# Designing a minibinder against a Neptunomonas DUF2764 protein

The binder covered a largely helical surface of a DUF2764 family protein from Neptunomonas. A hydrophobic strip rich in methionine, valine and phenylalanine ran between arginines, beside a lysine-rich patch and a small leucine patch.

Target sequence: MSHYITIITSLPYLAPLSANKALPISRIGLEQRLAALSEADRQQLAVMESLFSLSVETLKTNQQWADFWRQQCQSIESDVLKDFFQRMGEALALLSVVRERLLGYQPLTLVYGRYQPQVTKRSGDVLFGLEAQWPEVAAVAQALAEKKAKKASRLFDQWLWDQLILCEQSEMFRYENIVSYVLRWRLVERAKVSRLGVMKGDESMSSLFLSMRDSVINRANSSLAPFMQEAL

Starting binder, 75 residues with two helices: NSGGGDSEEEEEEEAIKEEIYDDIYDLPYDLTQKYQHIVKQIDLGENVTPEIVKQALDEMFELYKQIMELYKKLN

Folding the sequences together gives this model.
Amino acid sequence: MSHYITIITSLPYLAPLSANKALPISRIGLEQRLAALSEADRQQLAVMESLFSLSVETLKTNQQWADFWRQQCQSIESDVLKDFFQRMGEALALLSVVRERLLGYQPLTLVYGRYQPQVTKRSGDVLFGLEAQWPEVAAVAQALAEKKAKKASRLFDQWLWDQLILCEQSEMFRYENIVSYVLRWRLVERAKVSRLGVMKGDESMSSLFLSMRDSVINRANSSLAPFMQEAL
Amino acid sequence: NSGGGDSEEEEEEEAIKEEIYDDIYDLPYDLTQKYQHIVKQIDLGENVTPEIVKQALDEMFELYKQIMELYKKLN
Repeated sequence: MSHYITIITSLPYLAPLSANKALPISRIGLEQRLAALSEADRQQLAVMESLFSLSVETLKTNQQWADFWRQQCQSIESDVLKDFFQRMGEALALLSVVRERLLGYQPLTLVYGRYQPQVTKRSGDVLFGLEAQWPEVAAVAQALAEKKAKKASRLFDQWLWDQLILCEQSEMFRYENIVSYVLRWRLVERAKVSRLGVMKGDESMSSLFLSMRDSVINRANSSLAPFMQEAL
Repeated sequence: NSGGGDSEEEEEEEAIKEEIYDDIYDLPYDLTQKYQHIVKQIDLGENVTPEIVKQALDEMFELYKQIMELYKKLN
């Protein structure tokens, strides 16, 4: 069990996510303060930061995501943090099904977690009958249904923030409190970069659009070979 | 109470800016959904014709233009 008094006392206060305040420390400054982490704790942090940034659609299939998430959660040594990532994975998987429902996909298949029966039996409900049990995730699902993806993102990040606060140990200077800080730092960064990235994103958006367009054309050519000779 | 009017206009202006930022997020999300939908139709072979593909590409391009116009407003 690692006690990190110097690291924790050096970390500047993070304002609540809803306050929309600037980051109190740069990534480089944060890394400098984390330099005293043991190699094992640094490797654990890297696993958790990687998971924290991963969405269900990042990998080729949802099942590949689920297998990877399950494998990585097993490698997390802290039970409190493992439980957090397992719960986060369940929410991500449910919200992936919500998105698939909005696109009209059938059947609705839950690739991670315990709620496939609810997805099957209550497929028309905002969160498959889990709304009272999980009002925070249901609010995210409702925002997605309203086509308010940014609102959904803010609600999900607020839920993550609140869950990370619950991971912090009452025993001072614990590793879990450092991980909570680092991941909450990521949530603030994500909110800030989203606003700045919108202003810097026109070149990235152009590249993304061209990639999507070319992908559609290439798939259509593979399936409808005469089509694209004439459409070009 | 005299500061209340200025505070309310600042909050209103921030809400309008936040709505514009929400749109520049929400429109790429819509673009991605249209992309995923047409790709899935092609891959599953669900009555896809060249006309349907062209319409999807046109709709994606219209969303792209809207996104780029919003970037111009923010700059």

All structures and binding effects described here were computed, and none was measured. Each variant was built on the incumbent, the best design so far, and compared with it. All mutations were in the binder; residues numbered above 75 belong to the target.

## The lysine-rich patch and the hydrophobic strip

The first variant had glutamine in place of Tyr25, histidine in place of Asp26 and tryptophan in place of Val53, and gave a predicted loss. Tyr25 had rested against the target's Ala149 and Lys150, Asp26 had hydrogen-bonded to their backbone, and Val53 had met Ala220 and Phe227. The variant could not be placed reliably, so the cause stayed unclear.

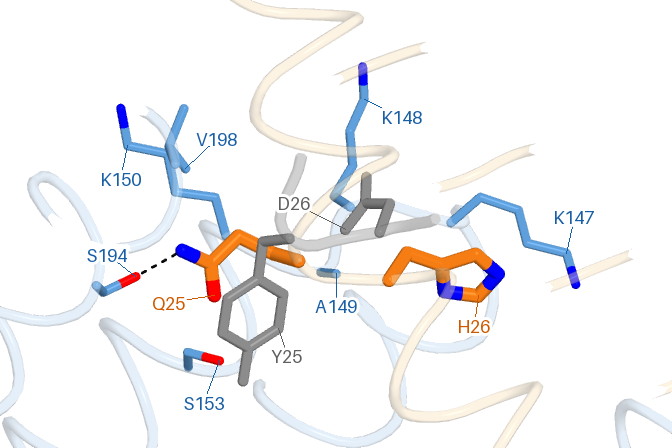
Glutamine and histidine (orange) in place of Tyr25 and Asp26 (gray), near target Lys148, Ala149 and Lys150 (blue). Each close-up shows one of several predicted models, with close polar atoms joined by dashes; the text goes by what most predictions agree on, which may be fewer bonds.

Arginine in place of Tyr25, phenylalanine in place of Leu57 and histidine in place of Asn75 also brought a predicted loss, again without a dependable structure. Leu57 had touched target Arg213 and Val216, while Asn75 had no regular partner. Arginine near Lys150 may have been repelled.

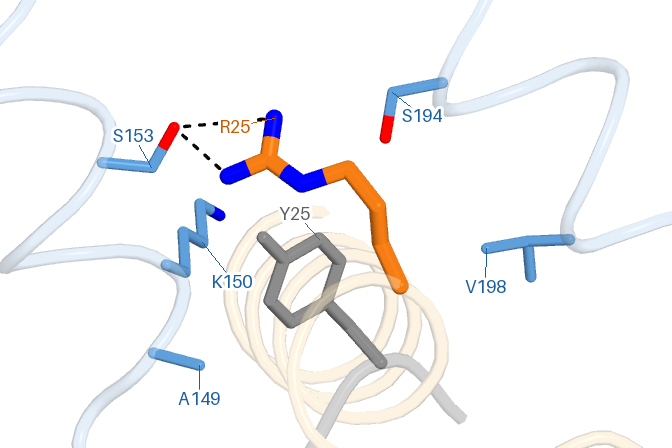
Arginine in place of Tyr25, near target Ala149 and Lys150.

Histidine in place of Lys40, glutamate in place of Phe61 and histidine in place of Tyr64 produced a predicted gain and became the incumbent. His40 kept contact with target Tyr105 and added a hydrogen bond to the Gly104 backbone. Glu61 and His64 still lay against Phe209, and His64 preserved the hydrogen bond to Ser206. Elsewhere, binder Asp30 gained a salt bridge to Lys147. The added polar contacts may have helped, but no mutation was isolated.

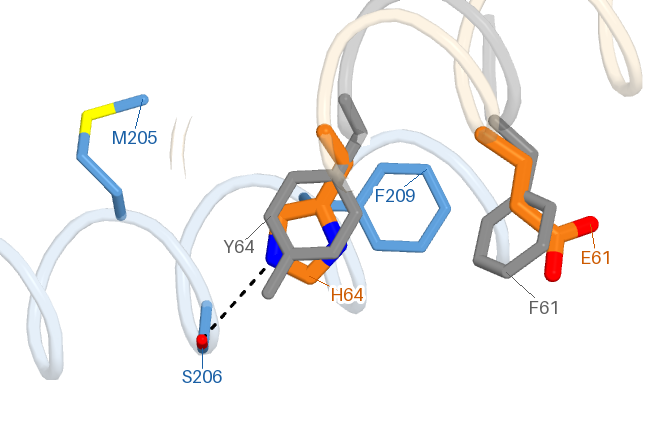
Histidine in place of Tyr64 and glutamate in place of Phe61, near target Ser206 and Phe209.

With methionine in place of Leu31, alanine in place of Val39 and phenylalanine in place of Glu61, the prediction was about level, and the incumbent stayed. Met31 kept target Phe209 but lost Met212, Ala39 still reached Arg219, and Phe61 met Phe209 as glutamate had. Binder His64 lost its bond to Ser206.

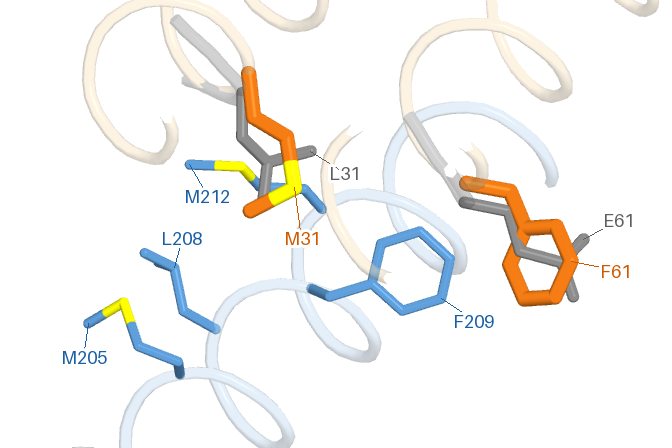
Methionine in place of Leu31 and phenylalanine in place of Glu61, near target Phe209 and Met212.

## The leucine patch and the flanking arginines

Leucine in place of Tyr21 and methionine in place of Gln33 yielded a predicted gain, and both were carried forward. Leu21 retained the tyrosine's contacts with target Arg195 and Met199. Met33 settled against Leu102 and Leu103, which glutamine had only grazed, suggesting that a flexible nonpolar side chain suited these leucines better. Binder Tyr29 also gained a hydrogen bond to the Leu144 backbone.

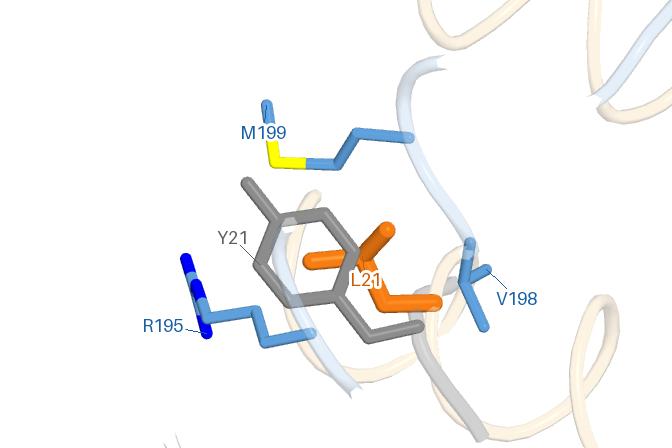
Leucine in place of Tyr21, near target Arg195, Val198 and Met199.

Alanine in place of Ile24 and tryptophan in place of His37 made little predicted difference and were not kept. The positions still touched target Val198 and Leu103, respectively, despite the changes in size. Tyr29's new hydrogen bond disappeared without evident cost.

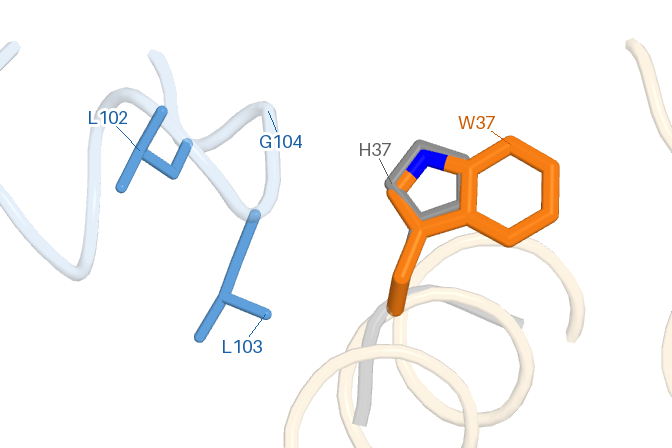
Tryptophan in place of His37, near target Leu102 and Leu103.

Arginine in place of Glu18, threonine in place of Ile42 and glutamate in place of Asp43 led to a predicted loss. Reversing the charge at position 18 removed a salt bridge to target Arg195, and Thr42 only brushed Arg219 and Ser223, where isoleucine had packed against Arg219 and Ala220. Either could explain the result, since Glu43 preserved the bridge to Arg219.

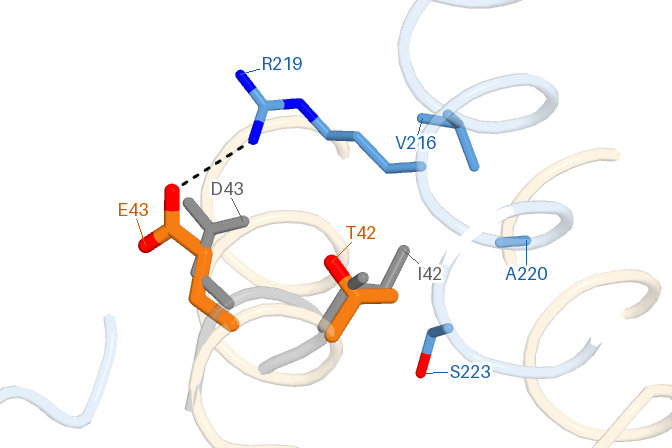
Threonine in place of Ile42 and glutamate in place of Asp43, near target Arg219 and Ala220.

For tryptophan in place of Ile38 and arginine in place of Met68, the outcome was a predicted loss. Arg68 turned a contact with target Asp202 into a salt bridge, but Trp38 lost Val216 and found no lasting partner. The bulky ring probably fitted poorly where isoleucine had sat.

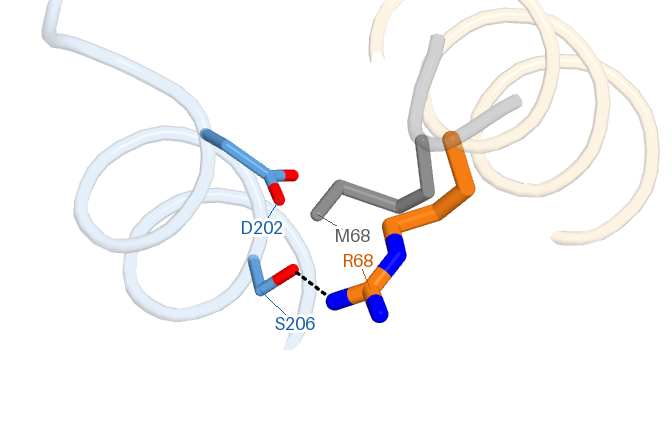
Arginine in place of Met68, near target Asp202 and Ser206.

## Between Leu144 and the hydrophobic strip

Leucine in place of Tyr29 and methionine in place of Gln36 caused a large predicted loss. Leu29 kept target Lys147 and Ala149 but neither touched nor hydrogen-bonded to Leu144. Met36 stayed against Leu103 but lacked glutamine's hydrogen bond to Arg99. Because the Leu144 bond had already seemed dispensable, the lost packing there or the Arg99 bond likely mattered more.

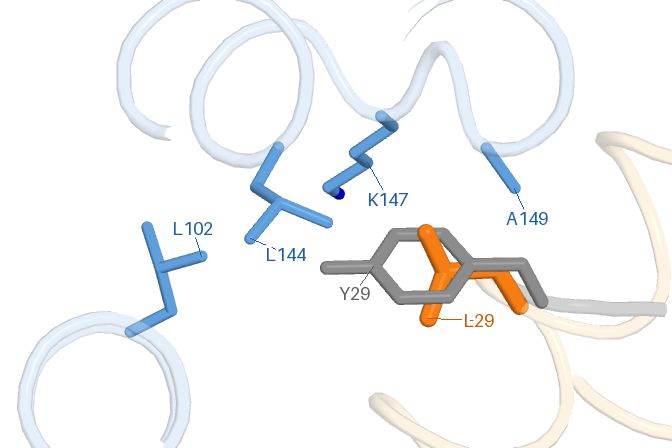
Leucine in place of Tyr29, near target Leu144, Lys147 and Ala149.

Arginine in place of Lys17 and methionine in place of Glu61 left the prediction essentially unchanged, and the incumbent stood. Arg17 just reached target Met199, where lysine had no steady partner. Met61 lay against Phe209 as glutamate and phenylalanine had, suggesting a tolerant position.

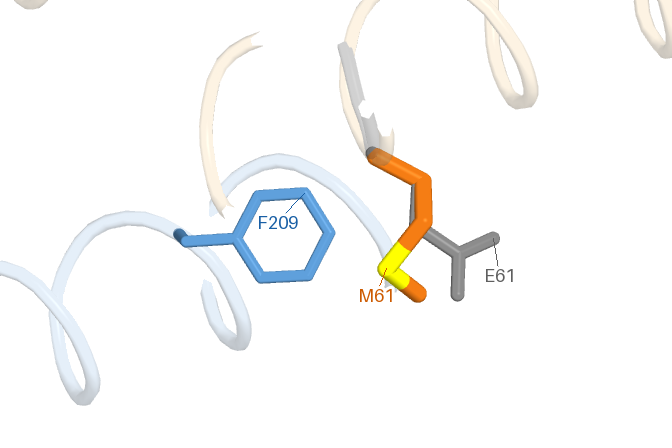
Methionine in place of Glu61, beside target Phe209.

Isoleucine in place of Pro28 and arginine in place of Tyr71 gave neither a clear predicted gain nor a loss, and were set aside. Ile28 kept target Met205. Arg71 retained the hydrogen bond to the Val198 backbone, added one to the Lys200 backbone and formed a salt bridge with Asp202. Contacts lost by binder Tyr29 and Leu31 may have offset these additions.

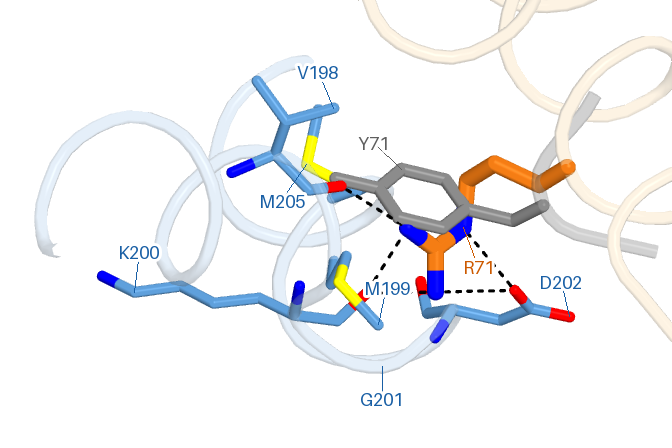
Arginine in place of Tyr71, near target Val198, Lys200 and Asp202.

Proline in place of Asp26 and isoleucine in place of Leu31 resulted in a large predicted loss. Proline, lacking a polar side chain, gave up the hydrogen bonds to the target's Ala149 and Lys150 backbone, and may have distorted the helix. Position 31 shifted from Phe209 to Met212, and binder Tyr29 came away from Leu144. The proline seemed the likelier cause, though it was not tested alone.

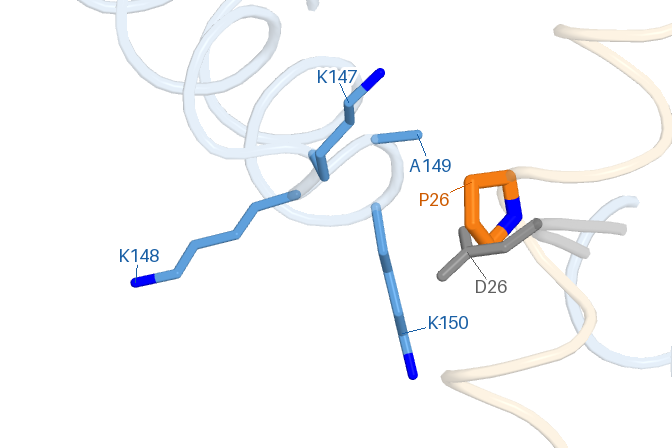
Proline in place of Asp26, near target Lys148, Ala149 and Lys150.

Serine in place of Pro28 and leucine in place of Gly45 delivered a predicted gain and formed the new incumbent. Ser28 had less contact with target Met205 than proline did, while Leu45 reached from the binder's loop to make a new contact with Ser223. That contact, or removing a proline from the helix, may have helped, although the earlier variant with Ile28 had been neutral.

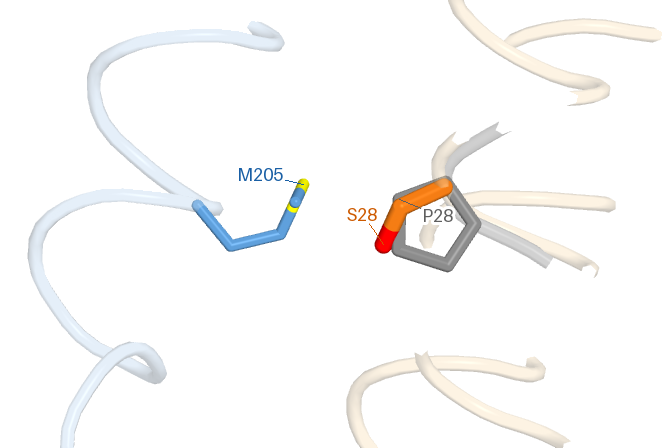
Serine in place of Pro28, beside target Met205.

## The ends of the hydrophobic strip

Aspartate in place of Leu21, methionine in place of His40 and methionine in place of Leu57 came out as a predicted loss. Met40 kept target Tyr105, and Met57 added Ile217 to Arg213 and Val216. Asp21, however, lost Val198 and Met199 and scarcely reached Arg195, suggesting that a short, charged side chain could not replace hydrophobic bulk here.

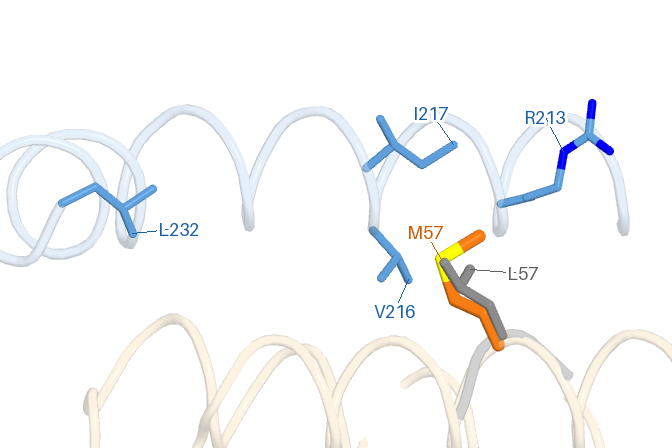
Methionine in place of Leu57, near target Arg213, Val216 and Ile217.

With glutamate in place of His37 and isoleucine in place of Val53, the prediction hardly moved, and neither was adopted. Glu37 still touched target Leu103, while Ile53 traded Ala220 for Met228 and Leu232, apparently an even exchange.

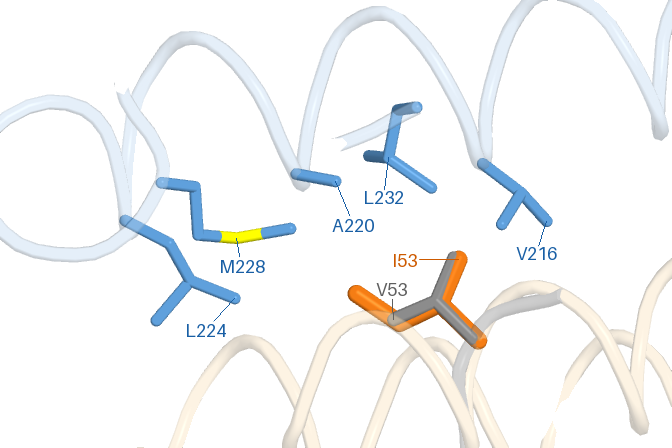
Isoleucine in place of Val53, near target Ala220, Met228 and Leu232.

## Arg154, Arg99 and Lys147

Asparagine in place of Asp22 and alanine in place of Ile24 brought a predicted loss. Asn22 stayed against target Lys150 but lost the salt bridge to Arg154, and Ala24 made only faint contact with Val198. Since Ala24 had been tolerated earlier, the missing charge was the more plausible cause.

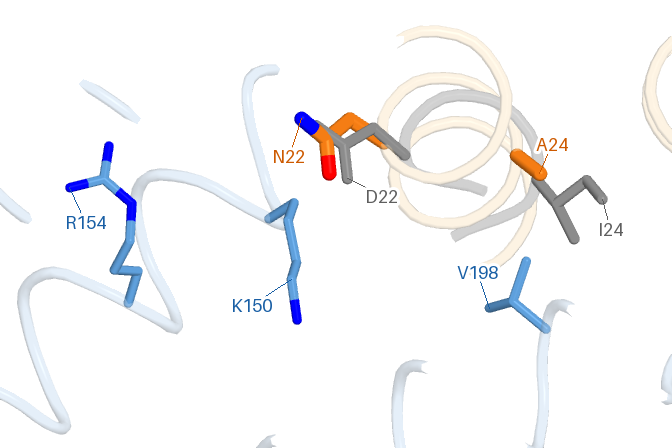
Asparagine in place of Asp22 and alanine in place of Ile24, near target Lys150, Arg154 and Val198.

Tyrosine in place of Gln36 and leucine in place of His37 also gave a predicted loss. Leu37 kept target Leu103 and added Tyr105, but Tyr36 lost the hydrogen bond to Arg99 and made no stable contact. Both variants that replaced Gln36 had now fared worse, suggesting that this bond mattered.

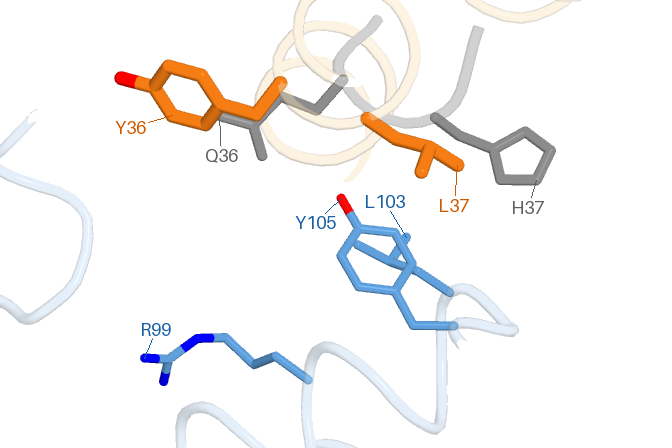
Leucine in place of His37 and tyrosine in place of Gln36, near target Arg99, Leu103 and Tyr105.

Phenylalanine in place of Tyr25 and glutamate in place of Asp30 were predicted to be about neutral, so the incumbent remained. Phe25 covered target Ala149, Lys150 and Val198 as tyrosine had, and Glu30 kept the salt bridge to Lys147. The hydroxyl and the acid's length appeared unimportant.

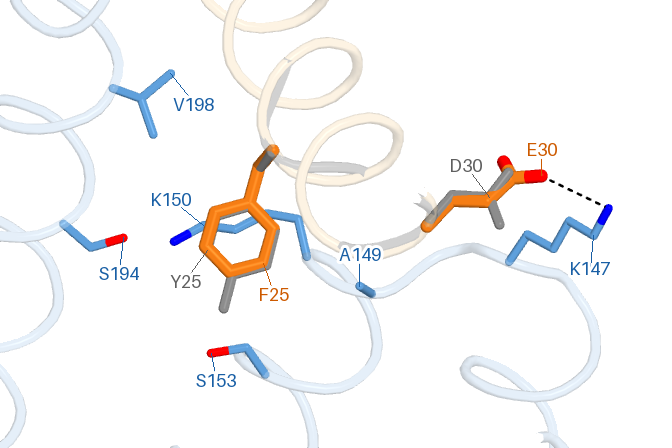
Phenylalanine in place of Tyr25 and glutamate in place of Asp30, near target Lys147, Ala149 and Lys150.

## The whole interface

The best design carried the new residues Leu21, Ser28, Met33, His40, Leu45, Glu61 and His64. It showed a large predicted gain over the start, with a confidently modelled interface.

Final sequence: NSGGGDSEEEEEEEAIKEEILDDIYDLSYDLTMKYQHIVHQIDLLENVTPEIVKQALDEMEELHKQIMELYKKLN

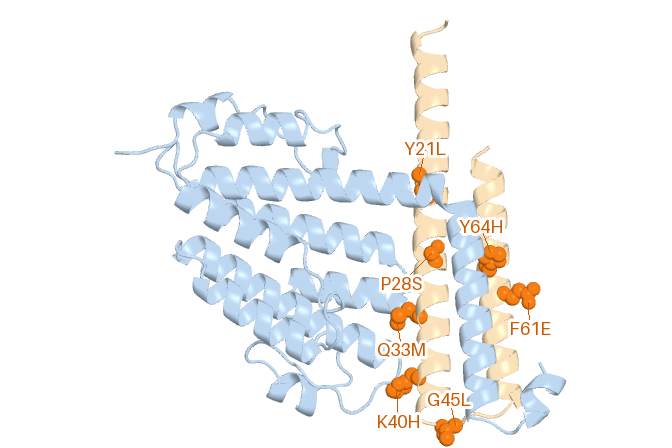
The final complex, with the target pale blue, the binder pale orange and side chains that differ from the start as orange spheres.

Mutations always came in groups, so preferences at single positions remained inferences. Along the target's hydrophobic strip, the predictions favored medium-sized nonpolar side chains: Leu21 against Val198 and Met199, Ile38 and Leu57 against Val216, and Ile42 against Ala220. Met33 on the leucine patch and Leu45 at Ser223 each accompanied a gain. Near the lysines, they favored aromatic rings at binder positions 25 and 29; both large predicted losses removed position 29's packing against Leu144.

Among polar contacts, the predictions favored acids facing the target's basic residues: Glu18 with Arg195, Asp22 with Arg154, and either acid at position 30 with Lys147. They also favored keeping Asp26 bonded to the Ala149 and Lys150 backbone, and Gln36 to Arg99. Binder positions 37 and 61 accepted varied chemistry.

The predictions argued against proline at binder position 26, a bulky ring at 38, short polar side chains at 21 or 42, losing the negative charge at 18 or 22, and replacing Tyr29 or Gln36. New salt bridges to target Asp202 brought no predicted gain in either variant that formed them.